# An antibody Fv against human ribosomal protein uS9

The starting design is an antibody Fv that sits on a mostly helical face of its target, human small ribosomal subunit protein uS9.

Target sequence: PSKGPLQSVQVFGRKKTATAVAHCKRGNGLIKVNGRPLEMIEPRTLQYKLLEPVLLLGKERFAGVDIRVRVKGGGHVAQIYAIRQSISKALVAYYQKYVDEASKKEIKDILIQYDRTLLVADPRRCESKKFGGPGARARYQKSYR

Starting design: VH: QVQLQESGPGLVKPSETLSLTCTVSGFSVSNAFVHWVRQAPGKGLEWLGVIMSGGGTRYNTPFTSRLTISVDTSKNQFSLKLSSVTAADTAVYYCARQDLLYLDHWGQGTLVTVSS VL: EIVLTQSPDFQSVTPKEKVTITCRASQSVSSYLHWYQQKPDQSPKLLIKHASELLSGIPSRFSGSGSGTDFTLTINSLEAEDAATYYCQQTFSYPWTFGQGTKLEIK

The predicted pose of the binder on its target:
């Protein structure tokens, strides 16, 4: 890619009631979630899940972008899954728009083969199966299933 | 407390399939990437490939047609199969756990000799 | 794939001397270059991660430096127990690759 208008994409990741919005732009390999570096997100036992897209694709594939994620809703585990999906989708979308289709296809295939939920929403959305209306969801928003 | 231990037959005939098992403890196979590395007698380390916690694999280029790495979560084990072996496949085979982007724990290794 | 070339292949050294081992990558690996020690009949042992971060329990006489394509492992005052083969490894891109190794012996 050459110089031109600001190279960026915005995508969404979801798990149950958790929603993550990722903004991916040309950059130097920065990945942040709600203002914190990805490597610093607690608990450490779940950090591995957040790093899966980077570990699967190799650090090289992320070195040219900055990805900033904002996440809300759901519990800790659901948020982690939403975040990792948003990062994965962001890289794929960035490659499709600003790099090339062959590279995007390669990245997408690696991610899908490993775990489809990196790119495709998990059908186990709890809202339709869980008791409660809007108020109950507010009281229930933090739980992990 | 993290431990990896390779096991399998020490002798394999040419043209057959080399099959090894890596039994692990102190961590869950579902939360880790495990690599296989080999070392021919008197030679250096050769990276063979990796299996990721979800089952995806990456293999070093010369081995893509002959190598299969797999995981059995019920047994907390990883397996390596290398088909159509020759004397050049004689080596000590190691499994090693990935932490972040490096190999922090290695098994003790198992020698496999390919000989008729 | 990224080729790592170590120098020297072999060195016979006197105890208490400073030893320097280099590793040159065929293209930049940023700081994703690690050093392993392998004593005879043992598994490799990680000494240094990310070019310069010494692992817990490794003697302070070991140090690492470099970034990009040129990396150095230094042993400031060699001890007899340091006789081993040393390998660099890059984890910047797949396939992961090792240097050919540097064997140190005691004179």
């Amino acid at each position: 890619p050459s110089k031109g208008p600001l190279q960026s994409v915005q995508v969404f990741g979801r798990k149950k009631t958790a929603t993550a919005v990722a903004h991916c732009k040309r950059g130097n390999g920065l990945i942040k979630v709600n203002g914190r570096p990805l490597e610093m997100i607690e608990p450490r036992t779940l950090q591995y899940k957040l790093l899966e897209p980077v570990l699967l694709l190799g650090k090289e594939r992320f070195a040219g972008v900055d990805i900033r994620v904002r996440v809300k809703g759901g519990g800790h585990v659901a948020q982690i899954y939403a975040i990792r999906q948003s990062i994965s989708k962001a890289l794929v979308a960035y490659y499709q728009k600003y790099v090339d289709e062959a590279s995007k296809k390669e990245i997408k295939d690696i991610l899908i083969q490993y775990d489809r939920t990196l790119l495709v929403a998990d059908p186990r959305r709890c809202e339709s199966k869980k008791f409660g209306g809007p108020g109950a969801r507010a009281r229930y928003q933090k739980s992990y299933r | 407390q993290v431990q990896l231990q390779e096991s399998g037959p020490g002798l394999v005939k040419p043209s057959e399939t080399l099959s090894l098992t890596c039994t692990v403890s102190g961590f869950s196979v579902s939360n880790a990437f495990v690599h296989w590395v080999r070392q021919a007698p008197g030679k250096g380390l050769e990276w063979l490939g990796v299996i990721m916690s979800g089952g995806g694999t990456r293999y070093n280029t010369p081995f893509t047609s002959r190598l299969t790495i797999s995981v059995d979560t019920s047994k907390n084990q990883f397996s390596l199969k290398l088909s159509s072996v020759t004397a050049a496949d004689t080596a000590v085979y190691y499994c090693a756990r990935q932490d972040l982007l490096y190999l922090d724990h290695w098994g003790q290794g198992t020698l496999v000799t390919v000989s008729s | 794939e990224i080729v790592l070339t170590q120098s020297p292949d072999f060195q016979s050294v006197t105890p208490k001397e400073k030893v320097t081992i280099t590793c040159r990558a065929s293209q930049s690996v940023s700081s994703y270059l690690h050093w392993y020690q392998q004593k005879p009949d043992q598994s490799p042992k990680l000494l240094i991660k990310h070019a310069s971060e010494l692992l817990s329990g490794i003697p302070s006489r070991f140090s690492g430096s470099g970034s990009g394509t040129d990396f150095t492992l230094t042993i400031n005052s060699l001890e007899a127990e340091d006789a081993a083969t040393y390998y660099c490894q890059q984890t910047f891109s797949y396939p992961w690759t090792f240097g050919q190794g540097t064997k140190l012996e005691i004179k």

The structures and effects on binding described here are a computational model's best guesses, not measurements. Residues are numbered sequentially along each chain, and the binder's are marked VH or VL.

VH Phe33 and Leu101 rest against target Leu55, whose backbone forms a hydrogen bond with VL Tyr94. On one side, VH Met52 lies against target Leu56 and Tyr114. On the other, VL Tyr32 meets target Lys59, while VL Phe92 and Ser93 meet target Glu60. Each variant is built from, and compared with, the best design so far, called the working design.

## The VH loops near target Tyr48

VH Asn31 only grazes target Tyr48, and VH Asp99 only grazes target Arg44. Would the binder bind better or worse after VH N31T and D99E?

Worse, according to the prediction, and both mutations are dropped. The variant has no reliably modelled pose. Threonine adds a branch near the backbone and glutamate extends the acid, but such faint original contacts do not explain the loss.

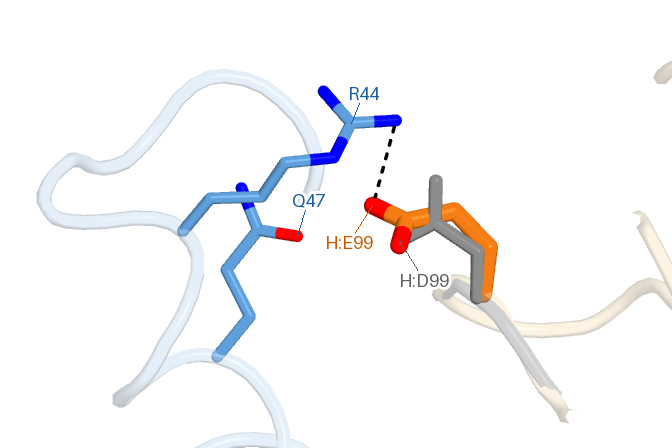
VH D99E near target Arg44 and Gln47, with the old binder overlaid on the new pose, the old side chain gray, the new one orange and target residues blue. These views use one predicted model apiece and draw its polar contacts as dashes; the text goes by what most predictions agree on, which may be fewer bonds.

In CDR-H2, VH Ser53 lies against target Tyr48 and hydrogen-bonds to Glu52 and Tyr114, while VH Gly56 brushes that same Tyr114. What effect do VH S53F and G56I have on affinity?

Predicted affinity falls sharply, and the pair is discarded. No convincing pose emerges. Phenylalanine cannot make serine's side-chain hydrogen bonds and may crowd this polar spot, although its effect cannot be separated from isoleucine's.

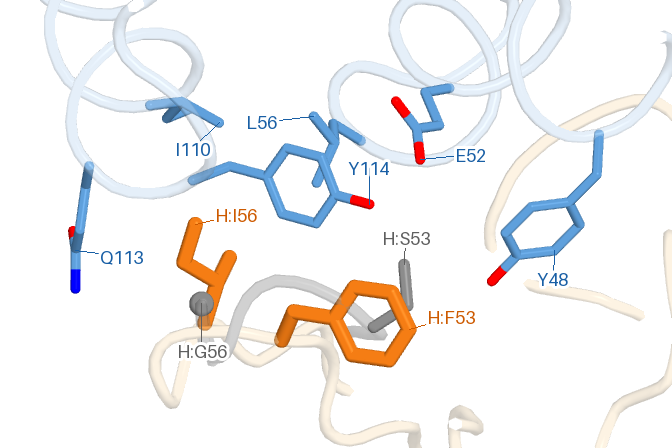
VH S53F and G56I among target Tyr48, Glu52, Leu56, Ile110, Gln113 and Tyr114.

VH Asn31 sits at the edge of target Tyr48, and its neighbor VH Ala32 makes no lasting contact. Which better describes the variant with VH N31T and A32S: a stronger binder than the working design, or a weaker one?

A weaker one, as modelled, so the starting design stays. The pose is uncertain. N31T has now appeared in two unfavorable pairs, but either partner mutation could be responsible for its own pair's result.

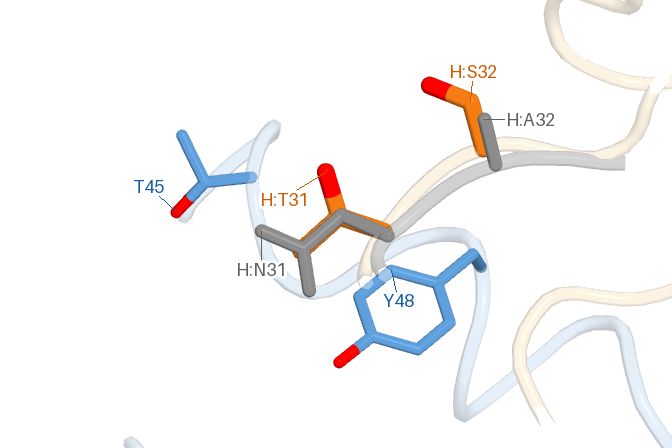
VH N31T and A32S near target Thr45 and Tyr48, with the old binder overlaid on the new pose.

## The flanks around target Lys59 and Tyr114

VL Tyr32, in CDR-L1, leans on target Lys59. Does VL Y32T bring about stronger binding?

No, predicted binding weakens, and tyrosine stays. The binder cannot be placed with confidence. A short, neutral threonine probably offers the lysine little to make up for the lost ring.

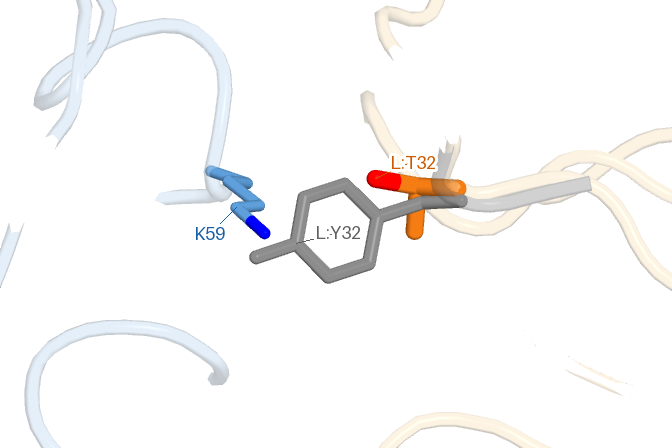
VL Y32T beside target Lys59, with the old binder overlaid on the new pose.

VH Gly56, lacking a side chain, scarcely reaches target Tyr114. Is binding preserved, improved or reduced following VH G56V?

It is predicted to improve, and G56V enters the working design. The valine settles against target Gln113 and Tyr114. Elsewhere, VH Leu100 gains contact with target Tyr48 and VL Tyr94 with target Leu57, though the VH Gly54 backbone loses its hydrogen bond to target Tyr114. Added nonpolar surface beside that ring probably accounts for the gain, which also casts suspicion on S53F in the earlier pair.

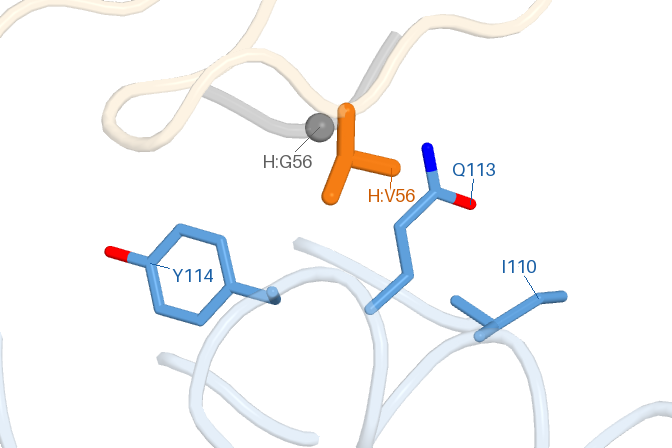
VH G56V beside target Ile110, Gln113 and Tyr114.

VH Arg58, also in CDR-H2, hydrogen-bonds to the backbone of target Leu56. Would the binder bind better or worse after VH R58K?

Much worse, the model suggests, so arginine is kept. There is no dependable pose to inspect. Lysine retains the positive charge, so arginine's longer reach or flat guanidinium group may be what matters.

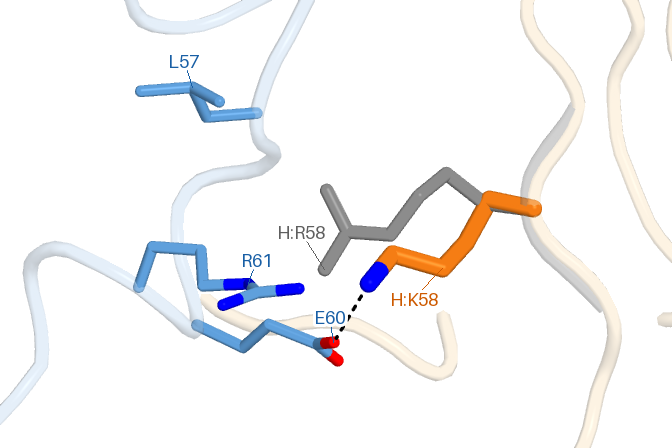
VH R58K near target Leu57, Glu60 and Arg61, with the old binder overlaid on the new pose.

## The CDR3 loops

VH Leu100, in CDR-H3, now rests on target Tyr48. How does VH L100S affect affinity?

Computed affinity decreases, and the mutation is dropped. Serine only skims target Glu39, Gln47, Leu51 and Leu55. VH Asn31 and Met52 gain contacts, but others disappear, including a hydrogen bond from VL Ser93 to target Glu60. Serine seems too small to fill this site.

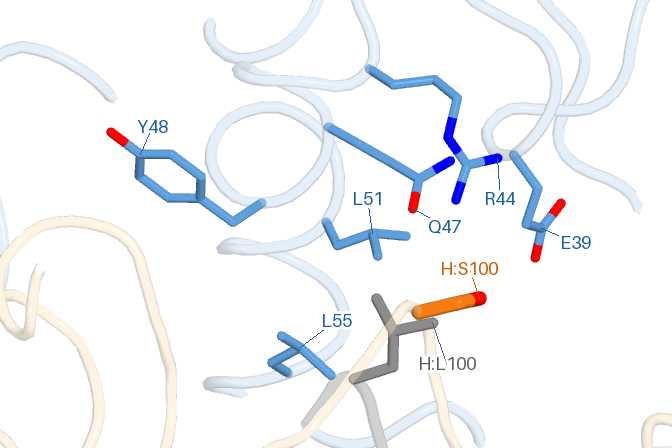
VH L100S among target Glu39, Arg44, Gln47, Tyr48, Leu51 and Leu55.

While VH Leu100 touches target Tyr48, VL Phe92 in CDR-L3 lies against target Lys59 and Glu60, hydrogen-bonding with them backbone to backbone. Is the variant with VH L100D and VL F92Y a stronger binder than the working design, or a weaker one?

A far weaker one by prediction, and neither mutation is kept. No trustworthy pose results. Aspartate may be poorly suited to a partly nonpolar site near target Glu39, but the added hydroxyl on VL could also contribute.

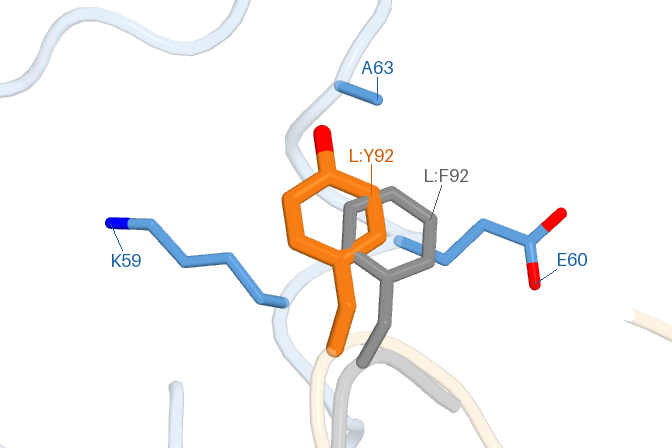
VL F92Y beside target Lys59, Glu60 and Ala63.

The working design still has VH Leu100 against target Tyr48. Does VH L100Y bring about stronger binding?

Yes, stronger binding is predicted, and L100Y is carried forward. The pose shifts, and the tyrosine nestles against target Leu38, Glu39, Gln47 and Leu51, its backbone hydrogen-bonding to Gln47. VH Asn31 and Phe33 take over contact with target Tyr48, while the contacts with target Gln113 and Leu57 gained earlier are lost. A large ring with a polar tip plausibly suits this mixed surface better than the smaller side chains do.

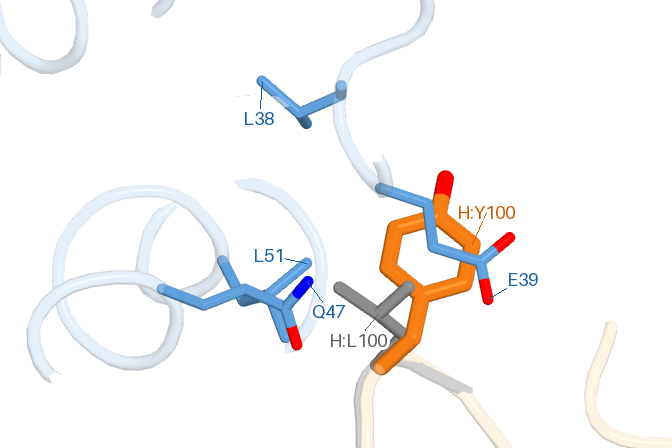
VH L100Y among target Leu38, Glu39, Gln47 and Leu51, with the old binder overlaid on the new pose.

## The CDR1 loops

VH Asn31 now touches and hydrogen-bonds to target Tyr48, and VL Tyr32 does the same with target Lys59. Is binding preserved, improved or reduced following VH N31T and VL Y32D?

Improved, in the model, and both mutations join the working design. Threonine stays against target Tyr48 without the hydrogen bond, while aspartate forms a salt bridge with target Lys59. VH Leu101 also reaches that lysine, and the VH Ser53 backbone bonds to target Tyr114. Charge pairing, which VL Y32T could not supply, is a likely reason, though neither mutation is tested alone.

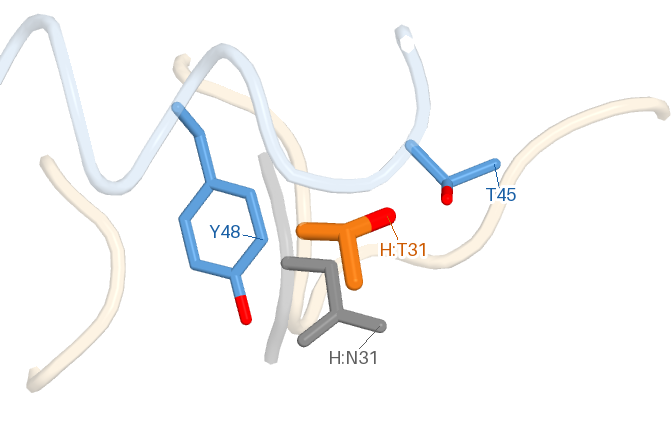
VH N31T beside target Thr45 and Tyr48.

VH Ser30 makes only glancing contact with target Tyr48. Would the binder bind better or worse after VH S30V?

Neither: binding is expected to be similar, and serine stays. Valine's contact is just as faint. Around target Glu39, VL His50 gains a hydrogen bond and VH Tyr102 loses packing, while VH Tyr100 slips off target Leu38. The mutated position appears too peripheral to matter much.

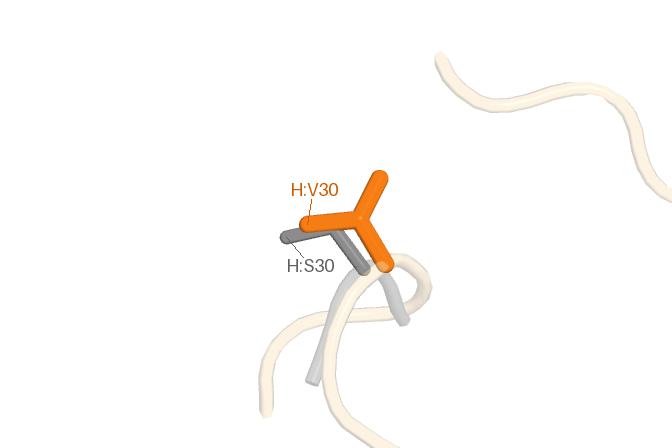
VH S30V, with no target residue close enough to be drawn.

## CDR-H2 and the charged contacts

VH Val56 rests on target Tyr114, and VL Asp32 pairs with target Lys59. What do VH V56W and VL D32E do to affinity?

Predicted affinity increases slightly, and both are kept. Tryptophan spans target Leu56 and Tyr114, glutamate maintains the salt bridge, and VH Phe33 reaches target Leu51. However, VH Ser53 loses its packing on target Tyr48 and its backbone bond to Tyr114. VH Arg58 also loses its bond to target Leu56, so that bond alone hardly explains the R58K result. Broader nonpolar contact may just outweigh these losses, but the credit belongs to the pair.

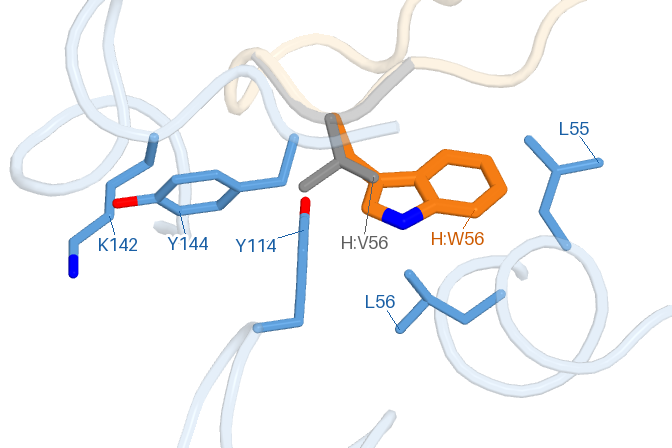
VH V56W near target Leu55, Leu56, Tyr114, Lys142 and Tyr144, with the old binder overlaid on the new pose.

VH Tyr59 has no consistent target contact, whereas VH Asp99 now forms a salt bridge with target Arg44. Which better describes the variant with VH Y59D and D99L: a stronger binder or a weaker one?

Neither; it is modelled to bind about equally and is not adopted. The new aspartate makes no steady contact, and the leucine merely brushes target Gln47. Small packing changes occur elsewhere. The lost salt bridge may be worth little, unless the other changes mask its cost.

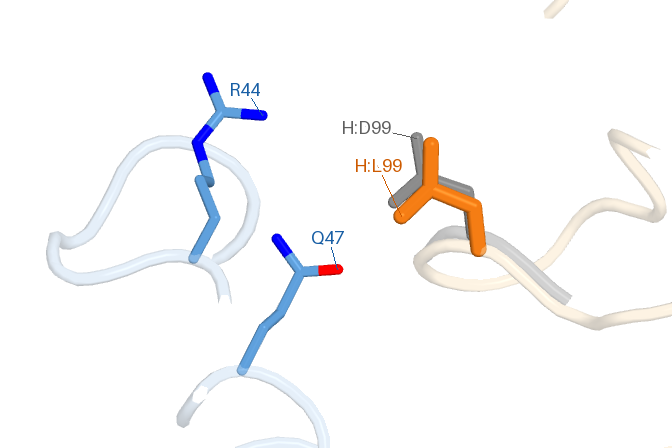
VH D99L near target Arg44 and Gln47.

VH Gly54 lightly touches target Tyr114. Does VH G54V bring about stronger binding than that of the working design?

No; predicted binding roughly matches it, and glycine stays. Valine lies against target Tyr114 and Arg145, and VH Leu101 gains contact with target Leu55. Meanwhile, some packing on target Leu38, Leu56 and Gly58 is lost, and VH Asp99 approaches the similarly charged target Glu39. The gains and losses seem to cancel.

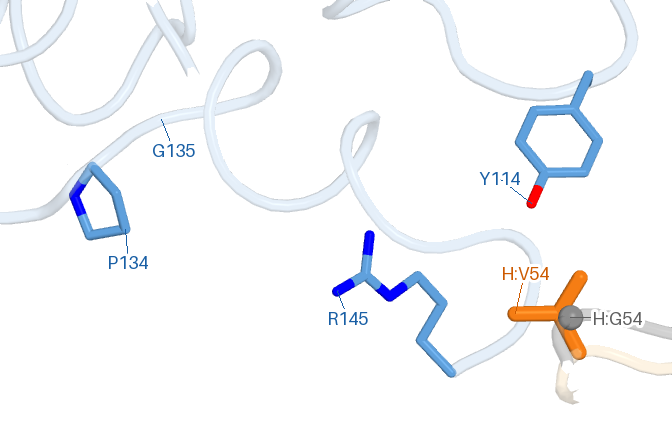
VH G54V near target Tyr114, Pro134, Gly135 and Arg145.

## The whole interface

The best design overall carries VH N31T, G56W and L100Y with VL Y32E. It is predicted to bind far better than the starting design, and its interface is modelled with confidence.

Final design: VH: QVQLQESGPGLVKPSETLSLTCTVSGFSVSTAFVHWVRQAPGKGLEWLGVIMSGGWTRYNTPFTSRLTISVDTSKNQFSLKLSSVTAADTAVYYCARQDYLYLDHWGQGTLVTVSS VL: EIVLTQSPDFQSVTPKEKVTITCRASQSVSSELHWYQQKPDQSPKLLIKHASELLSGIPSRFSGSGSGTDFTLTINSLEAEDAATYYCQQTFSYPWTFGQGTKLEIK

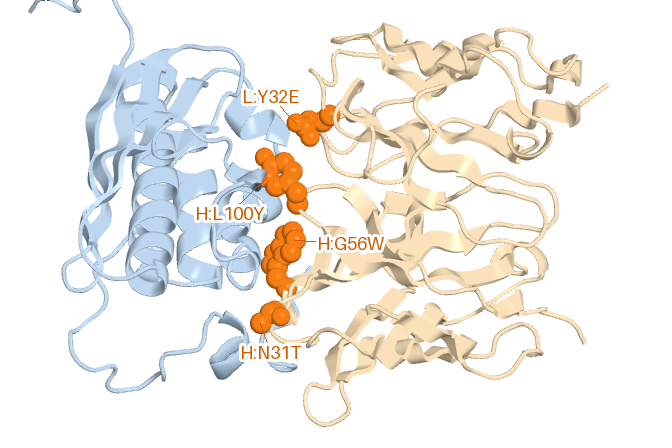
The final complex, with the target pale blue, the binder pale orange and side chains that differ from the start as orange spheres.

The predictions favor a nonpolar center, with VH Phe33 and Met52 and VL Tyr94 and Trp96 gathered around target Leu55. Beside it, they favor tyrosine at VH 100, facing target Leu38, Glu39, Gln47 and Leu51, and a hydrophobic side chain at VH 56, against target Tyr114. Single mutations support both choices. Paired mutations suggest an acid at VL 32 for target Lys59, next to the backbone hydrogen bonds of VL Phe92.

They disfavor small polar residues at VH 100, threonine at VL 32, lysine in place of VH Arg58 and, less certainly, a bulky ring in place of VH Ser53. Valine at VH 30 or VH 54 brings no predicted benefit, so a new contact is best judged together with what it displaces.